# Mutating an antibody Fv against a bacterial phosphatase domain

The target is a phosphotyrosine protein phosphatase I domain-containing protein from Sphingobacteriales bacterium UPWRP_1.

Target sequence: MQHETPASVNLLFVCMGNTCRSPMAAAFARKLLGKGATVQSAGIAVTAIMPSLQAVKALQLIYKTDISAHCPRPVQEFALDGFTHIIALDSYVMTFLADRYPVIASKLYAWNIADPYGGNEAEYADCAAQILQRLQLWCAETGLLPAP

Starting Fv, numbered sequentially along each chain: VH: EVQLVESGPALVKPTQTLTLTCSFSGFSLSTVGVGVSWIRQPPGKALEWLALIFQLVINTYITYSSSLKTRLTISKDTSKSQVVLTMTNMDPVDTATYYCARVTTPSGKGHFGMDLWGRGTLVTVSS VL: QPVLTQPPSASGTPGQRVTISCSGSSSNFGNYSISWYQQVPGTAPKLLIYGNNKRLSGVPDRFSGSKSATSASLAISGLQSEDEADYYCAARDKTVPLYWVFGGGTKLTVL

Predicted starting complex, target first:
Amino acid sequence: MQHETPASVNLLFVCMGNTCRSPMAAAFARKLLGKGATVQSAGIAVTAIMPSLQAVKALQLIYKTDISAHCPRPVQEFALDGFTHIIALDSYVMTFLADRYPVIASKLYAWNIADPYGGNEAEYADCAAQILQRLQLWCAETGLLPAP
Amino acid sequence: EVQLVESGPALVKPTQTLTLTCSFSGFSLSTVGVGVSWIRQPPGKALEWLALIFQLVINTYITYSSSLKTRLTISKDTSKSQVVLTMTNMDPVDTATYYCARVTTPSGKGHFGMDLWGRGTLVTVSS
Amino acid sequence: QPVLTQPPSASGTPGQRVTISCSGSSSNFGNYSISWYQQVPGTAPKLLIYGNNKRLSGVPDRFSGSKSATSASLAISGLQSEDEADYYCAARDKTVPLYWVFGGGTKLTVL
Repeated sequence: MQHETPASVNLLFVCMGNTCRSPMAAAFARKLLGKGATVQSAGIAVTAIMPSLQAVKALQLIYKTDISAHCPRPVQEFALDGFTHIIALDSYVMTFLADRYPVIASKLYAWNIADPYGGNEAEYADCAAQILQRLQLWCAETGLLPAP
Repeated sequence: EVQLVESGPALVKPTQTLTLTCSFSGFSLSTVGVGVSWIRQPPGKALEWLALIFQLVINTYITYSSSLKTRLTISKDTSKSQVVLTMTNMDPVDTATYYCARVTTPSGKGHFGMDLWGRGTLVTVSS
Repeated sequence: QPVLTQPPSASGTPGQRVTISCSGSSSNFGNYSISWYQQVPGTAPKLLIYGNNKRLSGVPDRFSGSKSATSASLAISGLQSEDEADYYCAARDKTVPLYWVFGGGTKLTVL
């Protein structure tokens, strides 16, 4: 029996509530990186028990990807040492993580993805598209995907 | 073997639209992680980066200089190995040598640069 | 957008070591990826250094790059007459995808 070990790449995506941006990013990363990575998501201020309906709808209808079973989790539940890359979806989350967990600074990355909360279906779809584009660029820039 | 060559008009009148073509060989814009940038240099002045078109896994990434983005459009024709830059509403201050350059990661490990440049084409904007 | 400042000129004699600086106007300079380009007058620029300190294949090892939290430097050891050129730093913010800004350039004269 052969075992594939993706232990070289362990990703954590972090946003505010873990209901929209970070679960969408995690779902895209699983598809893009496949067995090459272990991927999770978390929030710095979790108050909900399920993902945003608009995020679920956007990913299912446009990208045929189901995140409806996702359960938001606070970042405090994770052993951050175990991740190789930790991605803050915006600068506020980046600042929070860097201040609270200085030991992870060398593996911490920031994106600039606006929170679509309170927006319409088009704004959630645009958020999903922005995340997917940024993920691909980030993977290229960090060498997680083969360069030519 | 790898080459880029810029072509387009040498003279453009104010308010006209400039169209420049970068024809290249020895690489493909269908290759993930490869792109083409445009850069200009007014006579005797510094280099100014203008735009990028870059191949991703799923789609193409395009970005522009923030100060010029409303005037610039970049596109590619992969089958012809060409990139086209269009710049609207030309003004005498846009007189410059325009370069196209390949964007790659020479190490293969995520550090990108403009690693090969064309010879440039001078565009003069004058009545 | 960052503003990159270079001295407008530098000089040295053959065999000397010359350093060209590049400093940013932003407190976020530490996140920049710095590259260096050489432009012999009348020719297109050539990439020398990328990723702060990585030499492009074919560039002599007397060219080196370094970077601190507030500035970057191109060093040329064993200066030769053929090194007379304009030198540009360019910055790419690691958090801003594939977007470059050039410094104003430094004219290096070999005496």

Every structure and binding outcome here is predicted by computation rather than measured.

## Variant 1

Does mutating heavy-chain Ile58 to Val reduce binding to the target?

No, predicted binding holds, and the starting design remains the running best. Both residues rest against target Leu132 and Gln136 and hydrogen-bond to Gln136 through their backbone, so isoleucine's extra carbon appears dispensable.

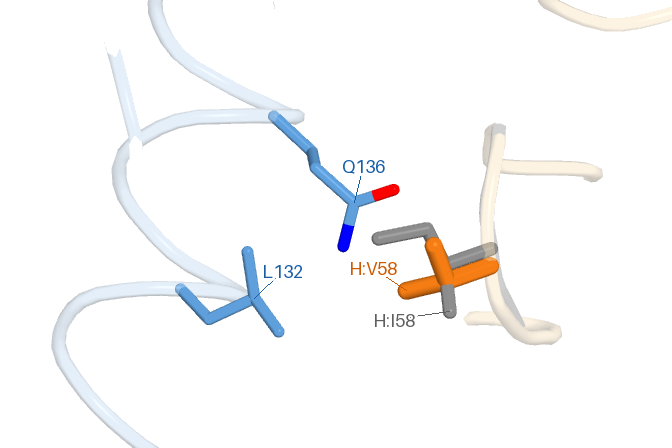
Heavy-chain Ile58 (gray) to Val (orange), with target Leu132 and Gln136 in blue. Here and below, any dashes link polar atoms that lie close in one sampled model; the discussion ignores those that don't recur across predictions.

## Variant 2

Do heavy-chain Leu56 to Ile, Ile58 to Glu and Gly108 to Leu, with light-chain Thr95 to Ser, weaken the interaction?

Yes, the modelled interaction is far weaker, and the mutations are dropped. Heavy-chain Leu56 and Ile58 originally cover target Leu132, Gln136 and Leu137 between them. A charge beside those leucines may be costly, but the variant has no reliable bound structure, and no mutation can be singled out.

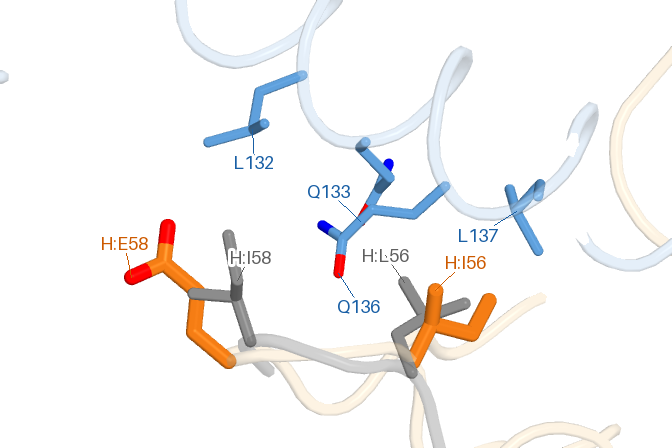
Heavy-chain Leu56 to Ile and Ile58 to Glu, overlaid on the earlier pose beside target Leu132, Gln136 and Leu137.

## Variant 3

How do heavy-chain Thr31 to Ile, Ile58 to Ala and Gly110 to Ile, with light-chain Leu98 to Val, affect binding strength?

Predicted strength falls sharply, so the running best stands. Heavy-chain Gly110 starts out grazing target Ala140, Glu141 and Gly143, where isoleucine might not fit, and Ala58 would offer target Leu132 less surface. Both explanations are tentative, since the variant's placement is uncertain.

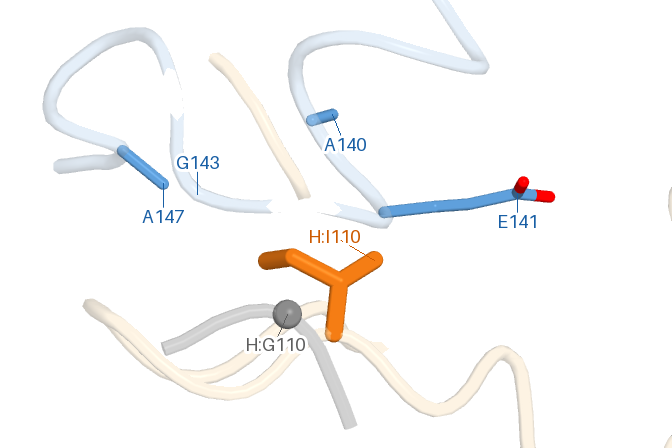
Heavy-chain Gly110 to Ile, with target Ala140, Glu141 and Gly143.

## Variant 4

Should you expect light-chain Thr95 to Gly to boost binding?

No, expect essentially no change; the mutation is not kept. The threonine's backbone hydrogen-bonds to target Arg134, whereas glycine makes no lasting contact. That bond seems to contribute little in the starting design.

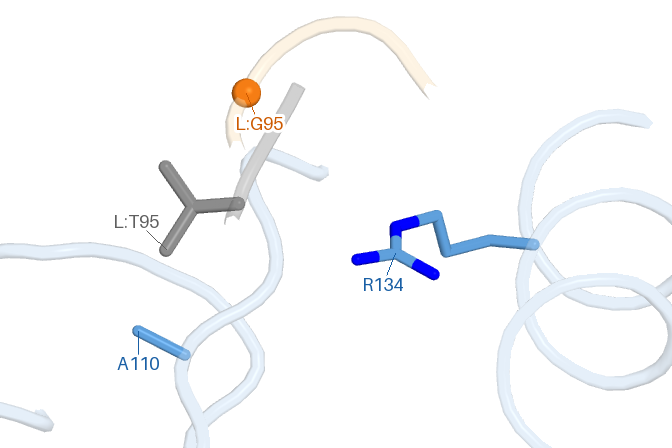
Light-chain Thr95 to Gly, with target Ala110 and Arg134.

## Variant 5

Do heavy-chain Leu56 to Asp, Asn59 to Gln, Thr105 to Leu and Phe112 to Leu reduce binding?

Yes, they greatly reduce predicted binding and are discarded. In the running best, heavy-chain Leu56 lies against target Gln136 and Leu137, Asn59 hydrogen-bonds to target Gln136, and Phe112 covers target Ala140 and Glu141. Disturbing these together may explain why no convincing complex emerges.

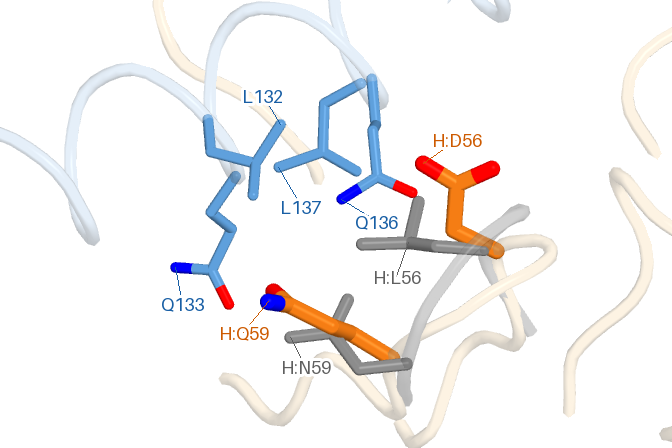
Heavy-chain Leu56 to Asp and Asn59 to Gln, overlaid on the earlier pose beside target Gln136 and Leu137.

## Variant 6

Does light-chain Leu98 to Tyr weaken the interaction?

Yes, the computed interaction weakens, so leucine stays. It only brushes target Leu137 and Glu141, yet with tyrosine the binder cannot be placed reliably. The larger, more polar ring may not fit here.

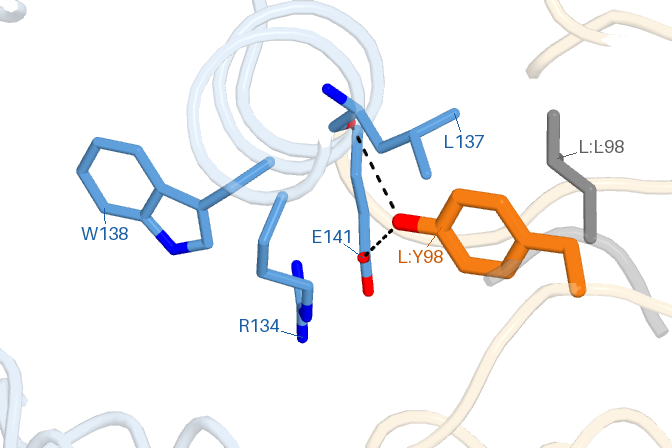
Light-chain Leu98 to Tyr, with target Leu137, Trp138 and Glu141.

## Variant 7

What is the impact on binding strength of heavy-chain Ile58 to Val and Thr105 to Val, with light-chain Val96 to Ser and Pro97 to Asp?

Predicted strength increases, and this variant becomes the running best. Heavy-chain Val105 meets target Glu141, where threonine has no stable contact, while Val58 holds target Gln136 but leaves Leu132. Light-chain Ser96 now skims target Arg134 and Leu137; Asp97 gives up proline's packing on both and just reaches target Gln133.

Elsewhere, target Leu137 exchanges heavy-chain Leu56 for heavy-chain Phe112 and light-chain Leu98, and light-chain Thr95 settles against target Ala110. This repacking may underlie the gain, though no single mutation can be credited. Heavy-chain Val58 alone is neutral in variant 1.

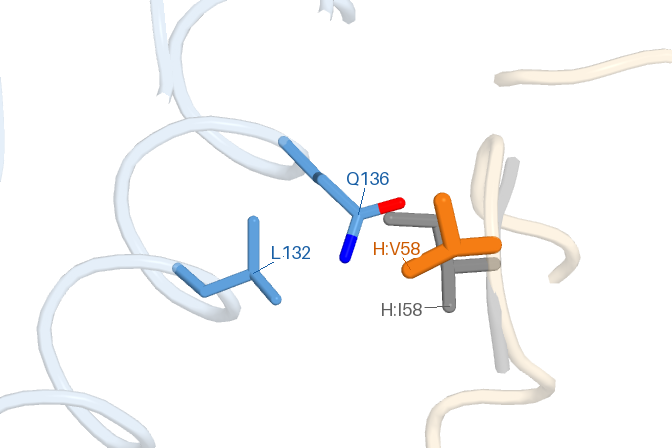
Heavy-chain Ile58 to Val, with target Leu132 and Gln136.

## Variant 8

Should you expect heavy-chain Asn59 to Lys to boost binding?

No, expect a steep decline; asparagine stays. Its amide can both donate and accept hydrogen bonds, which suits its partner, target Gln136. The longer, charged lysine probably cannot reproduce that pairing, and no dependable binding mode is found.

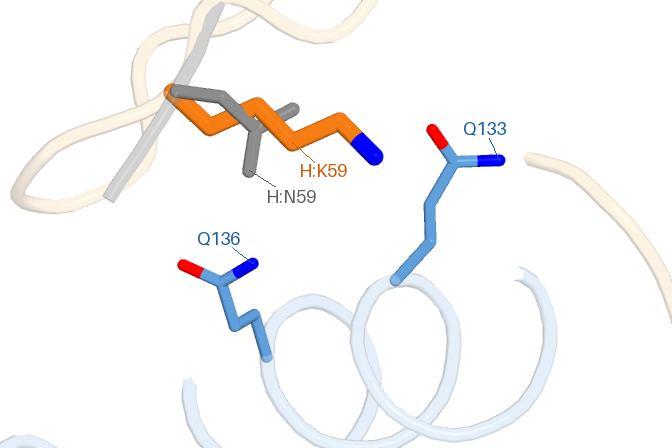
Heavy-chain Asn59 to Lys, overlaid on the earlier pose beside target Gln133 and Gln136.

## Variant 9

Does heavy-chain Asn59 to Gly, with light-chain Ser96 to Asp, Asp97 to Glu and Leu98 to Asp, reduce binding?

Yes, predicted binding drops severely, and the running best is unchanged. Glycine removes the amide that bonds to target Gln136, and light-chain Asp98 puts a charge where leucine meets target Leu137. Either could hurt, but the new contacts are unresolved.

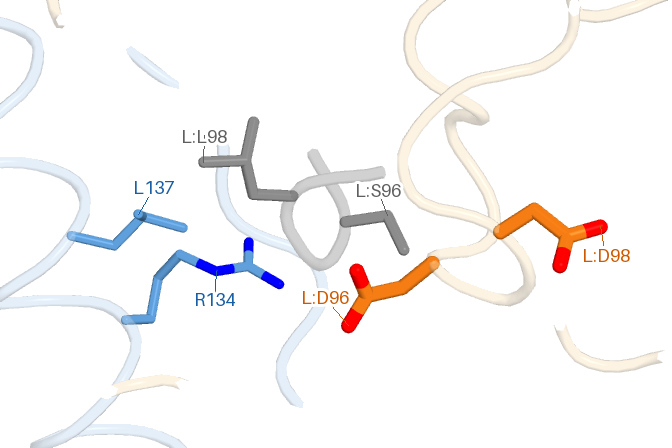
Light-chain Ser96 to Asp and Leu98 to Asp, overlaid on the earlier pose beside target Arg134 and Leu137.

## Variant 10

Do heavy-chain Gly108 to Leu, Gly110 to Ser and Phe112 to Leu, with light-chain Lys94 to Ser, weaken the interaction?

Yes, the modelled interaction weakens greatly, and none is kept. In the running best, heavy-chain Gly110 bonds backbone to backbone with target Glu141, and Phe112 spans target Leu137, Ala140 and Glu141. Losing glycine's flexibility or the broad ring may unseat CDR-H3, though no trustworthy structure shows this.

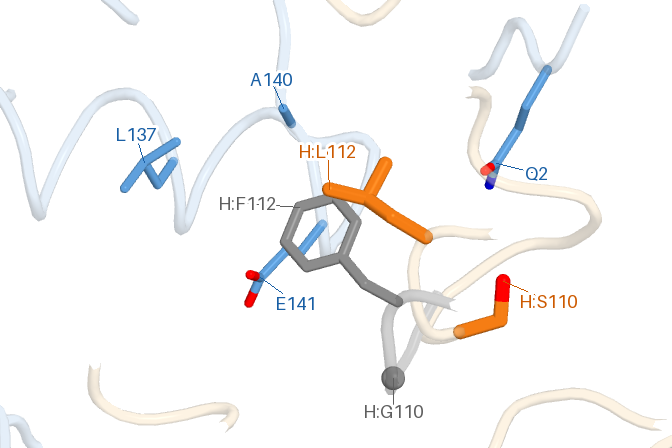
Heavy-chain Phe112 to Leu and Gly110 to Ser, with target Leu137, Ala140 and Glu141.

## Variant 11

How does light-chain Arg92 to Trp affect binding strength?

Computed strength decreases sharply, so arginine stays. Tryptophan still touches target Glu141 but cannot form arginine's salt bridge. Heavy-chain Val58, Val105 and Phe112 also lose packing, although Leu56 regains target Leu137. Bulk seems a poor substitute for charge here.

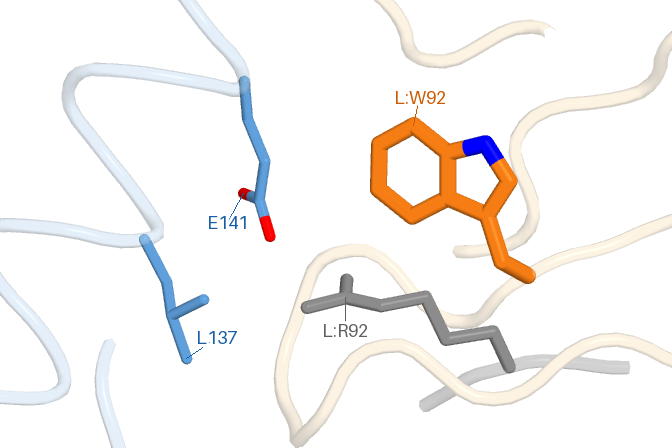
Light-chain Arg92 to Trp, with target Leu137 and Glu141.

## Variant 12

Should you expect heavy-chain Gly33 to Leu to boost binding?

No, expect about the same binding; glycine is retained. It scarcely reaches target Ala140, while leucine presses against Ala140 and Leu145. Other contacts form too, but heavy-chain Val105 loses target Glu141. Extra contact does not guarantee a gain.

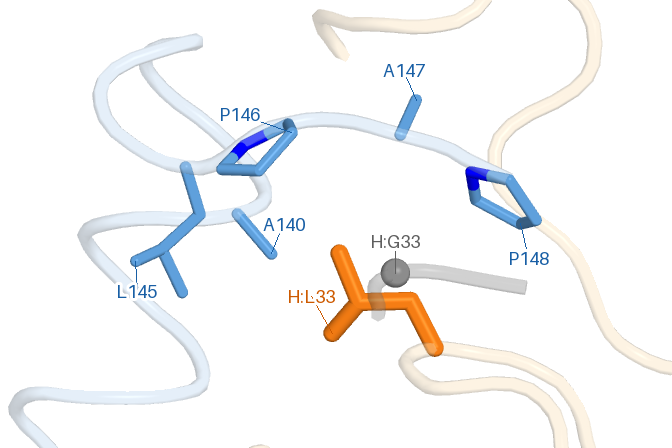
Heavy-chain Gly33 to Leu, with target Ala140 and Leu145.

## Variant 13

Do heavy-chain Leu56 to Gln and His111 to Tyr, with light-chain Ser96 to Tyr and Asp97 to Tyr, reduce binding?

Yes, predicted binding is far poorer, and the set is dropped. Heavy-chain Leu56 rests on target Gln136 beforehand, while the other positions make only glancing contacts. The added rings might crowd the interface, but the complex is too uncertain to tell.

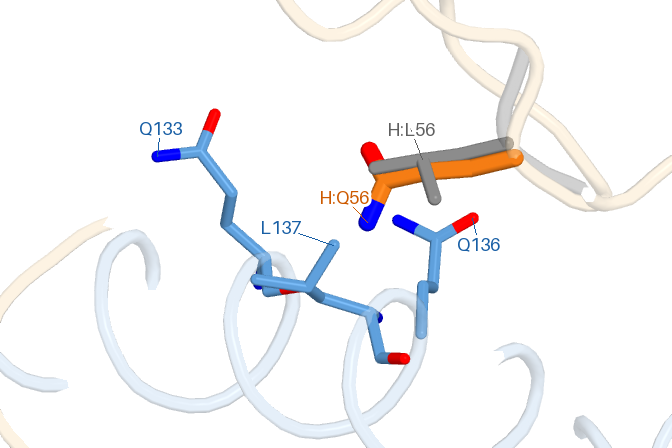
Heavy-chain Leu56 to Gln, overlaid on the earlier pose beside target Gln133, Gln136 and Leu137.

## Variant 14

Does light-chain Lys94 to Leu weaken the interaction?

No, the predicted interaction tightens, giving a new running best. Both residues merely graze target Ala110 and Glu141, and lysine also brushes Arg134. With leucine, light-chain Asp97 gains a salt bridge to target Arg134, and light-chain Arg92 adds packing against target Glu141. Removing a nearby positive charge may help the new bridge form.

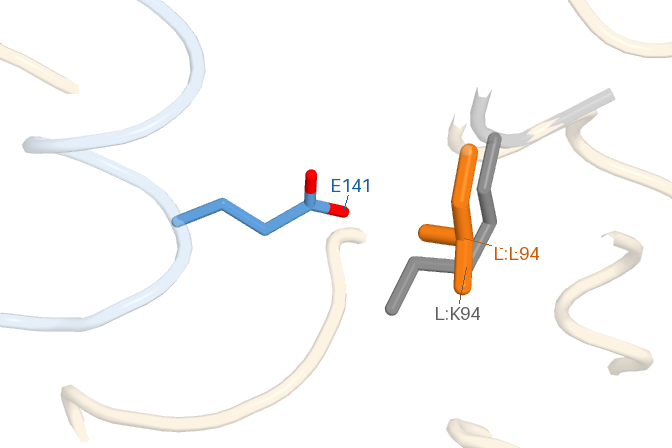
Light-chain Lys94 to Leu, with target Glu141.

## What this target wants

Variant 14 is the best overall, with far better predicted binding than the start and a moderately confident interface. It carries heavy-chain Val58 and Val105, plus light-chain Leu94, Ser96 and Asp97.

Final Fv: VH: EVQLVESGPALVKPTQTLTLTCSFSGFSLSTVGVGVSWIRQPPGKALEWLALIFQLVVNTYITYSSSLKTRLTISKDTSKSQVVLTMTNMDPVDTATYYCARVTVPSGKGHFGMDLWGRGTLVTVSS VL: QPVLTQPPSASGTPGQRVTISCSGSSSNFGNYSISWYQQVPGTAPKLLIYGNNKRLSGVPDRFSGSKSATSASLAISGLQSEDEADYYCAARDLTSDLYWVFGGGTKLTVL

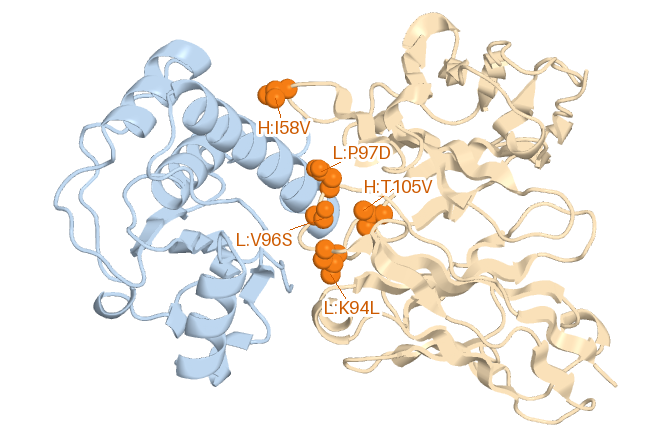
The final complex, with the target pale blue, the binder pale orange and mutated side chains as orange spheres.

The predictions favor a grip along the target helix bearing Arg134, Gln136, Leu137 and Glu141. At target Gln136, they favor the amide of heavy-chain Asn59, backbone hydrogen bonds from Val57 and Val58, and aliphatic packing from Leu56. Target Leu137 suits nonpolar partners, heavy-chain Phe112 and light-chain Leu98.

Charges are best paired: light-chain Arg92 with target Glu141, and light-chain Asp97 with target Arg134, alongside an uncharged light-chain position 94. Heavy-chain Val105 and the Gly110 backbone also meet target Glu141.

Single mutations argue against lysine at heavy-chain 59, tryptophan at light-chain 92 and tyrosine at light-chain 98. Combined mutations suggest, less firmly, avoiding acids in place of the packing leucines and extra bulk at the CDR-H3 glycines.